# Minibinder substitutions against a DUF5655 domain-containing protein

The target is a DUF5655 domain-containing protein from Micrococcaceae.

Target sequence: MSWTVDRFFAGSPEALEVYREVSRIASSFGNVEERASKSQVSFRRRRGFAFLWRPGAYVRSEVPVVLSLALPYEAASPRFKQIAHPSPGMWMHHLEITDAGQVDATVAAWMRQAFDFAA

Starting binder: MSKLITIKGKAKFKDLKKLVKKLEKEGYKLVDPDKGIPLPSDMLLDLGFDDDEIIKFAFVKEV

A model of the two together, with the target as the first chain:
């Protein structure tokens, strides 16, 4: 059974509004594919570079959505809930987002860098 | 009362892909290896690692 963005965000209008803003920014980069699955919505070029997922599916959380960005460096910002280092050249940055207004110019710049990294 | 079982390690991405399938069937959840916060396994699988690339991983299961 195929997943859609609407199915993935069913029950969370807040998460869907964040998705819409993230999608608008990602689409502006050109040549971006979106995939929805049971567990995430990914934004891809050669590979996934940005990911939206619902933390409430995994832990008790009121945060509607997390944006995860694959960057070739560890960004110095207190906005990231967590930064993981799964391999020597990649840092995954997890940004908790509670409303679409938090998807600002700084987030767009990080998304652009993640997009460039996925070339 | 519950307990957590944690599996941590490093593996070639090729082997990690197989391990994810196996451990999720056994009730484990992929977590961040440094902080232990649950993550979607689809994310890891979609990051474009080479099969021979060594990836740091962790899984947890509540029992």
């Amino acid at each position: 059974m195929s997943w859609t963005v609407d199915r993935f965000f069913a029950g969370s209008p807040e998460a869907l509004e964040v998705y819409r803003e993230v999608s608008r920014i990602a689409s502006s980069f050109g040549n971006v594919e979106e995939r929805a699955s049971k567990s995430q919505v990914s934004f891809r070029r050669r590979r996934g570079f940005a990911f939206l997922w619902r933390p409430g599916a995994y832990v008790r959380s009121e945060v509607p959505v997390v944006l995860s960005l694959a960057l070739p460096y560890e960004a110095a910002s207190p906005r990231f809930k967590q930064i993981a280092h799964p391999s020597p050249g990649m840092w995954m940055h997890h940004l908790e987002i509670t409303d679409a207004g938090q998807v600002d110019a700084t987030v767009a710049a990080w998304m652009r860098q993640a997009f460039d990294f996925a070339a | 009362m519950s307990k957590l079982i944690t599996i941590k390690g490093k593996a070639k991405f090729k082997d990690l892909k197989k391990l994810v399938k196996k451990l999720e069937k056994e009730g484990y959840k992929l977590v961040d290896p440094d902080k232990g916060i649950p993550l979607p396994s689809d994310m890891l699988l979609d990051l474009g690692f080479d099969d021979d690339e060594i990836i740091k991983f962790a899984f947890v299961k509540e029992v």

All structures and binding effects described here were computed, and none was measured.

## K29→R/K35→R/L39→R/D42→N

In the starting binder, the first template, K29 grazed target Y58, K35 lay against Q82, L39 touched W53 and H94, and D42 hydrogen-bonded to S37 and S39. Predicted binding was essentially unchanged, and the template stayed. The arginines packed against target Y58, Q82 and W53 respectively, while N42 lost both hydrogen bonds. Gains and losses may have balanced.

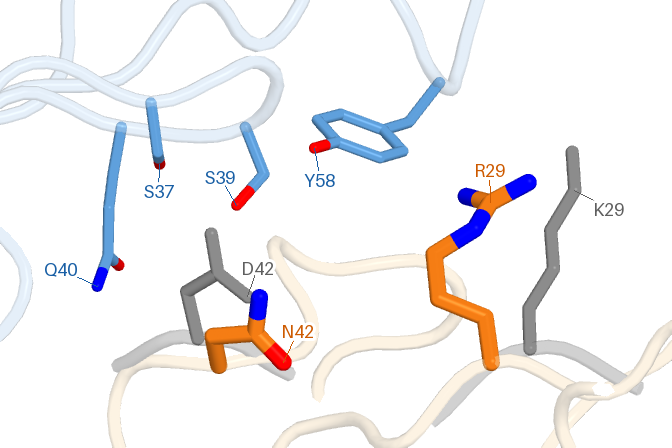
D42→N and K29→R near target S37, S39, Q40 and Y58, with old side chains gray, new ones orange and target residues blue. In every panel, a dashed line is a polar contact in that particular model; the description keeps to bonds found in a majority of the models.

## P38→D/L39→V/M43→I/E53→R

Binder P38 rested on target Y58 and V59, L39 on W53 and H94, and M43 on F51, W53, S68 and M92; E53 skimmed S87. The variant ranked far lower, with no reliable binding pose. Placing aspartate against a hydrophobic patch may have contributed, but the four effects could not be separated.

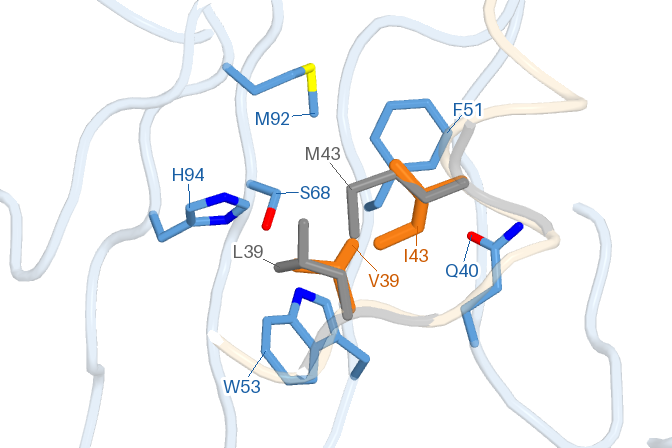
M43→I and L39→V near target F51, W53, M92 and H94.

## K35→E/P40→V/F49→L/E53→D

Binder K35 contacted target Q82, P40 sat on W53 and Y58, F49 covered P86 and M90, and E53 brushed S87. This combination ranked worse. V40 kept the aromatic contacts and added target S39, but E35 and D53 made no lasting contact and L49 reached only M90. Reduced packing was a plausible cause.

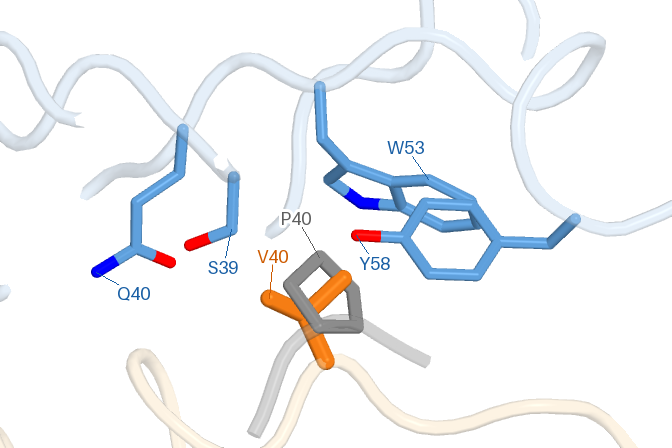
P40→V beside target S39, W53 and Y58.

## D32→M/K35→Y/D42→T/G48→W

Binder D32 hydrogen-bonded to target Q82, which K35 also touched; D42 bonded to S37 and S39, and G48 lay just within reach of R46 and R47. The design ranked much lower and could not be placed confidently. Losing two carboxylates or crowding the glycine's loop could have been responsible.

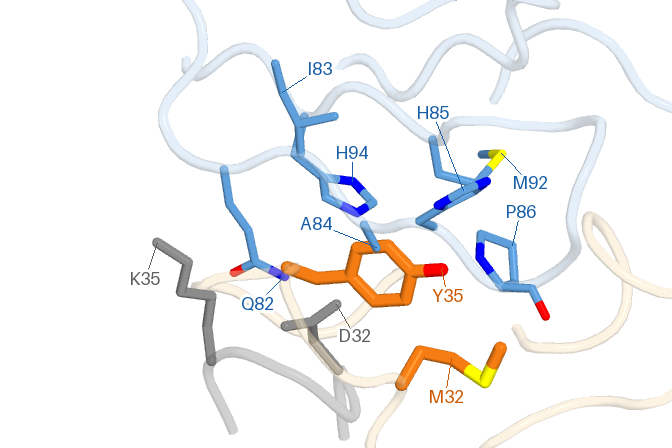
K35→Y and D32→M, overlaid on the template's pose, near target Q82, A84 and H94.

## D32→V/D34→N/I37→Y/P40→Y

Binder D32 and I37 both met target Q82, D34 grazed H85, and P40 packed against W53 and Y58. Predicted binding was reduced. Y37 spread across target W53, V59, K81 and H94 and hydrogen-bonded to E96, and Y40 kept proline's partners. However, V32 lost the bond to Q82 and N34 had no stable contact. The added packing apparently did not offset losing the aspartates or the rigid proline.

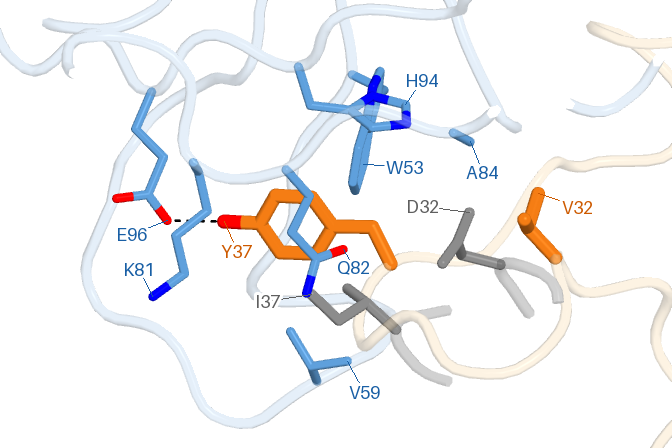
I37→Y and D32→V among target W53, Q82, A84, H94 and E96.

## D42→S/F49→V/E53→R

Binder D42 bonded to target S37 and S39, F49 lay over P86 and M90, and E53 was marginally in touch with S87. The result ranked lower. S42 bonded to target S39 and Q40, and R53 reached P88. The small V49 lost both of phenylalanine's partners, a likely cost, and binder K56 lost its backbone bond to target P86.

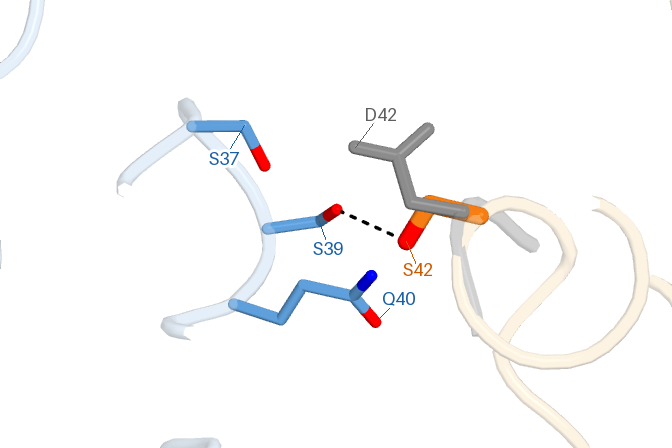
D42→S beside target S37, S39 and Q40.

## L39→V

Binder L39 packed against target W53 and H94. Valine was predicted to stabilize the complex, and this design became the template. V39 touched only W53, while binder D32 gained a hydrogen bond to target H94. The shorter, branched side chain may have fitted more easily or stiffened the loop between its flanking prolines.

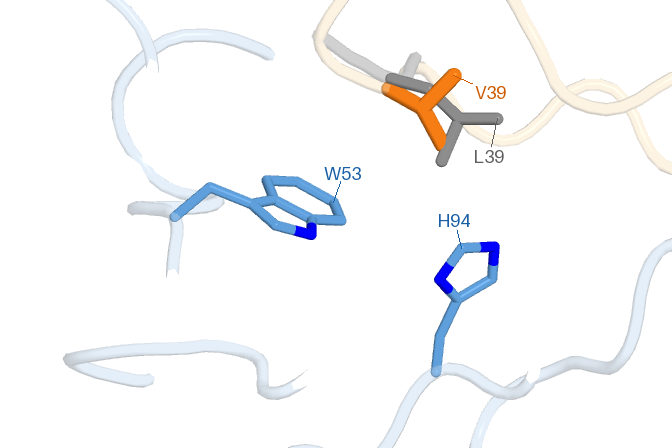
L39→V beside target W53 and H94.

## V20→I/L30→F/L44→V/K56→R

Binder V20, L30 and L44 had no regular target contact, whereas K56 packed on target P86 and shared a backbone hydrogen bond with it. The variant ranked higher, and all four substitutions were carried forward. R56 added a bond to the backbone of target H85, a task suited to arginine's guanidinium group. The other three still made no contact but may have altered the binder's own packing, so credit could not be assigned.

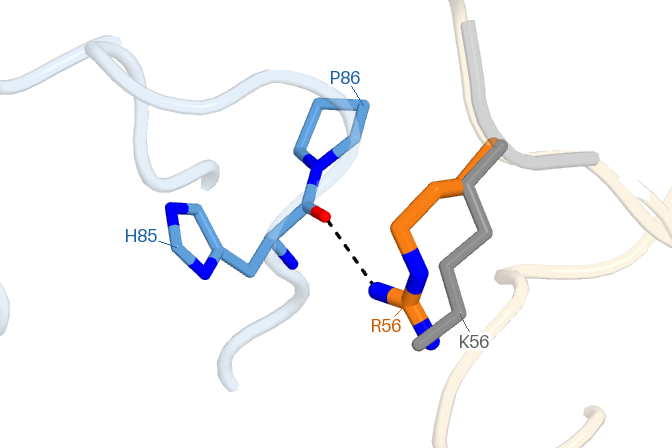
K56→R beside target H85 and P86.

## P40→G/V44→L/R56→S

Binder P40 sat on target W53 and Y58, V44 had no steady partner, and R56 bonded to H85 and P86. Predicted binding fell sharply. G40 made no lasting contact, nor did L44, and S56 kept only the backbone bond to P86. Glycine probably both removed a nonpolar surface and loosened the loop, although the loss of arginine may also have mattered.

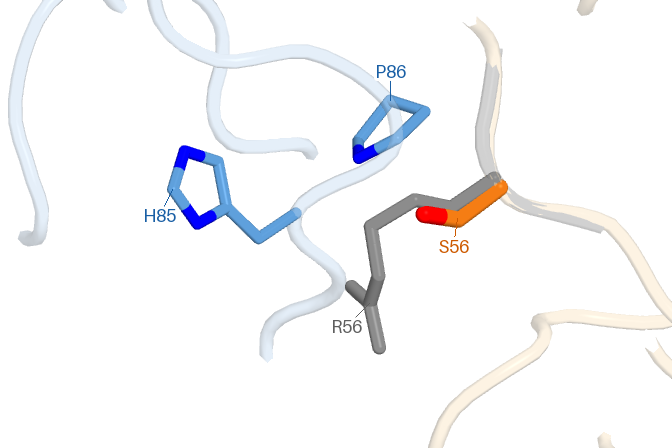
R56→S beside target H85 and P86.

## D32→R

In this template, binder D32 packed against target A84. Arginine alone ranked far worse. R32 bonded to target Q82 and touched H94, but left A84, and binder D34 lost its bond to the H85 backbone. A long, positive side chain may have disturbed the loop that follows this strand.

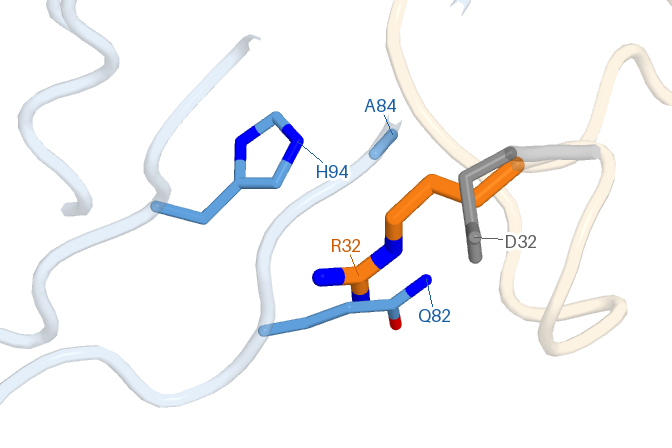
D32→R near target Q82, A84 and H94.

## D34→Y

Binder D34 hydrogen-bonded to the backbone of target H85. The substitution was predicted to destabilize the complex. Y34 also bonded there and added packing on A84 and H85, but binder D32 lost A84 and R56 lost its H85 bond. The bulky ring seemed to gain contacts at its neighbors' expense.

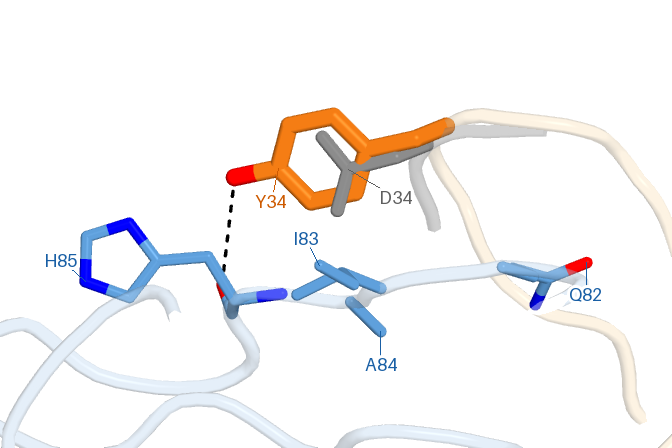
D34→Y near target A84 and H85.

## K29→L/D34→N/P40→L

Binder K29 and D34 bonded to the backbones of target Y58 and H85 respectively, and P40 rested on W53 and Y58. This design ranked far lower, and its pose was uncertain. Leucine cannot supply lysine's side-chain hydrogen bond or proline's backbone constraint, and either loss may have counted.

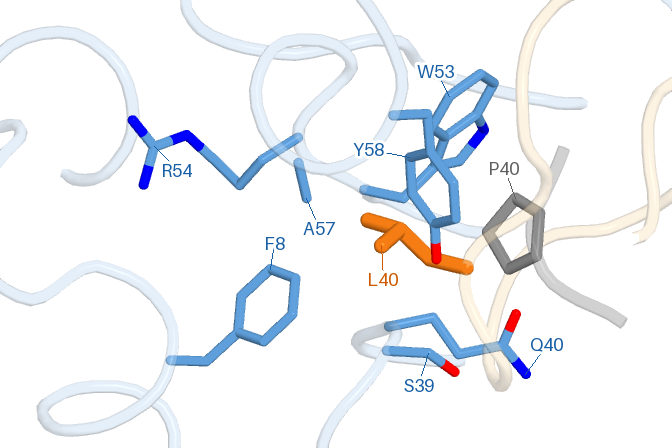
P40→L, overlaid on the template's pose, near target W53 and Y58.

## I37→R/D42→Q/M43→I

Binder I37 touched target Q82, D42 bonded to S37, S39 and Q40, and M43 covered F51, W53, S68 and M92. The variant ranked about level with the template, which was kept. Q42 lost the hydrogen bonds and I43 packed only on F51. R37 formed a salt bridge with target E96 that may have compensated, despite the nearby positive charge of K81.

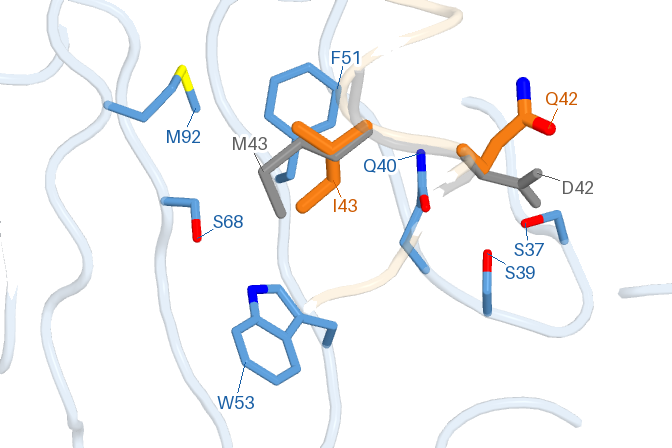
M43→I and D42→Q near target S37, S39, F51, W53 and M92.

## L4→I/V31→A/K35→Q

Binder L4 and V31 made no consistent target contact, and K35 lay against target Q82. Predicted binding improved, making this the new template. Q35 hydrogen-bonded to the backbone of target I83, and a neutral amide plausibly suited that strand edge. I4 and A31 still had no target partner, but indirect contributions could not be excluded.

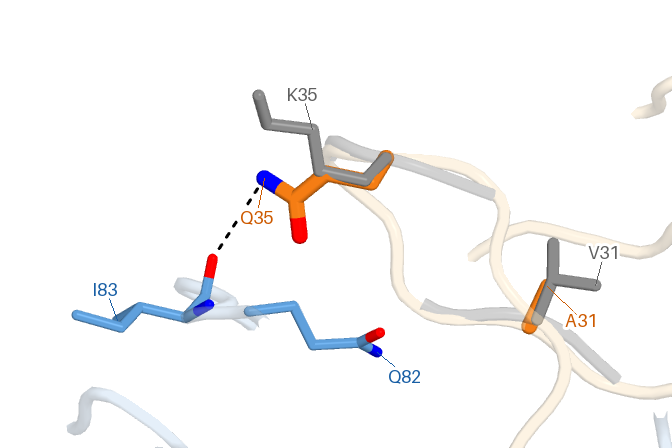
K35→Q and V31→A, shown with target Q82 and I83.

## K29→I/D32→V/P33→Y

Binder K29 bonded to the target Y58 backbone, D32 bonded to Q82, and both D32 and P33 touched A84. The combination ranked much worse and yielded no dependable pose. Removing two hydrogen-bonding side chains and a loop proline together could explain this.

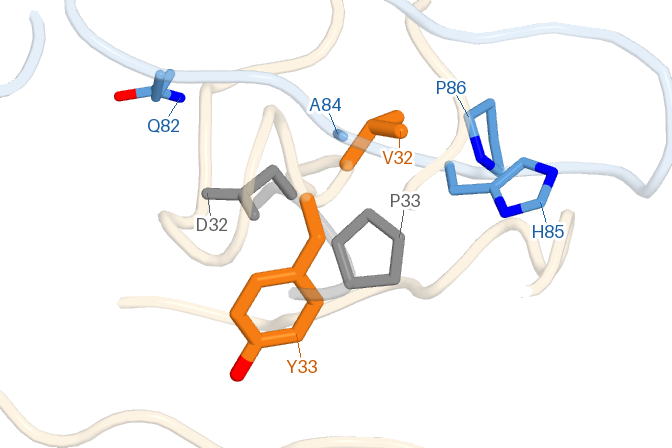
P33→Y and D32→V, overlaid on the template's pose, near target Q82, A84, H85 and P86.

## F49→L

Binder F49 packed against target S87 and M90. With leucine, predicted binding was reduced. L49 lost M90 and only brushed S87, and binder M43 lost target W53 and S68, although new contacts formed around P86 and S87. The larger aromatic ring probably filled this site better, consistent with both earlier rounds that shrank it.

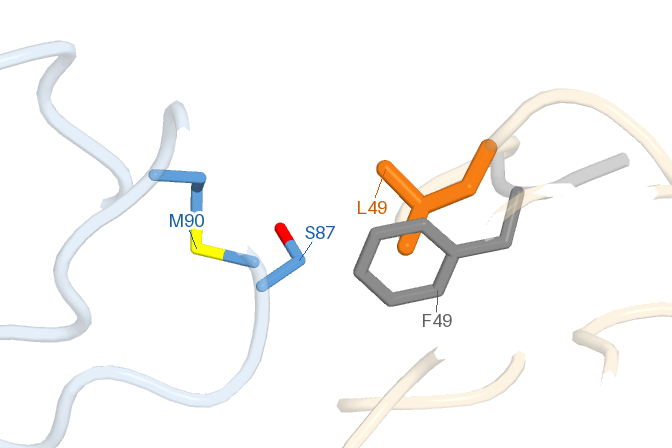
F49→L near target S87 and M90.

## I37→V

Binder I37 lay against target Q82. Valine left predicted binding about the same and was not carried forward. V37 kept the contact, suggesting that isoleucine's extra carbon contributed little.

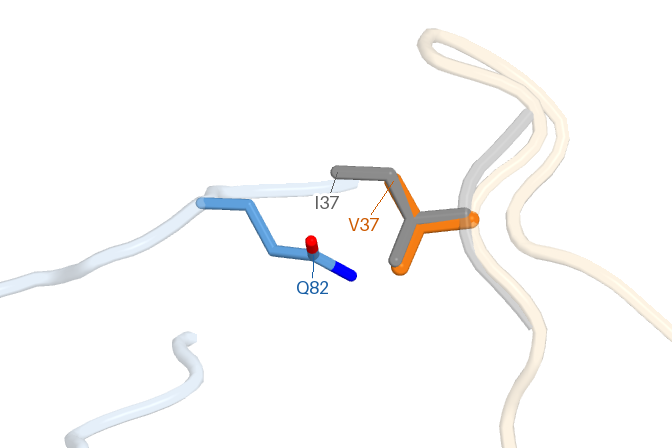
I37→V beside target Q82.

## D34→Y/P40→V/M43→F/R56→S

Binder D34 and R56 bonded to the target H85 backbone, P40 met W53 and Y58, and M43 spanned F51, W53, S68, M92 and H94. The variant ranked far lower. Y34 packed on target A84 and H85 and V40 kept proline's partners, but F43 lost W53 and S68, and S56 lost the H85 bond. These losses probably added to the cost already seen for tyrosine at 34.

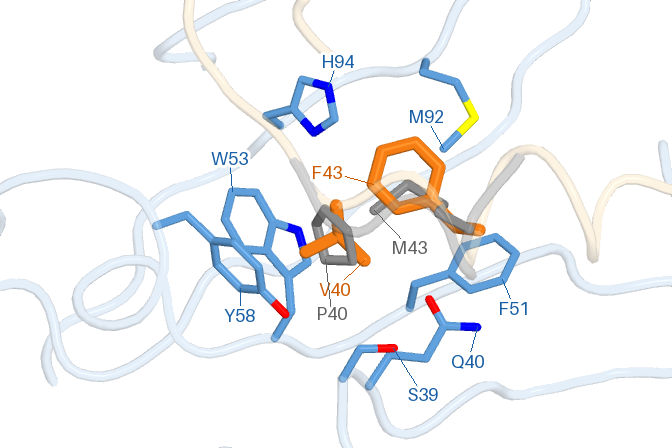
M43→F and P40→V among target F51, W53, Y58, M92 and H94.

## The resulting design

The best design carried L4→I/V20→I/L30→F/V31→A/K35→Q/L39→V/L44→V/K56→R. It ranked far higher than the starting binder, with a confidently predicted interface.

Final binder: MSKIITIKGKAKFKDLKKLIKKLEKEGYKFADPDQGIPVPSDMVLDLGFDDDEIIRFAFVKEV

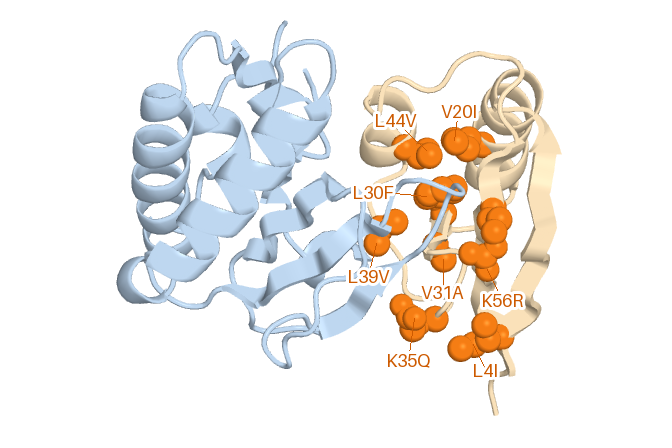
The final complex, with the target pale blue, the binder pale orange and side chains that differ from the start as orange spheres.

## What the predictions favor

On the target's hydrophobic face (F51, W53, Y58, V59, M90 and M92), the predictions favored nonpolar binder residues: P38, V39, P40, M43, L47 and F49. Single substitutions supported valine over leucine at 39 and phenylalanine over leucine at 49. Every variant lacking P40 ranked lower, though each carried other changes.

Along target Q82 to P86, they favored hydrogen bonding from binder D32, D34, Q35 and R56, mostly to backbone atoms. The last two were introduced in groups, so their individual value remained an inference. Binder position 37 accepted isoleucine or valine.

Binder K29 bonded to the target Y58 backbone, and D46 formed a salt bridge with target R44. Binder D42 bonded to target S37 and S39, but both it and M43 were replaced in a combination with no net predicted cost.

The predictions argued against replacing the aspartates at 32 and 34, especially with bulky residues, against shrinking F49, and, less directly, against removing the loop prolines. Extra contacts did not reliably raise a design's rank when existing ones were disturbed.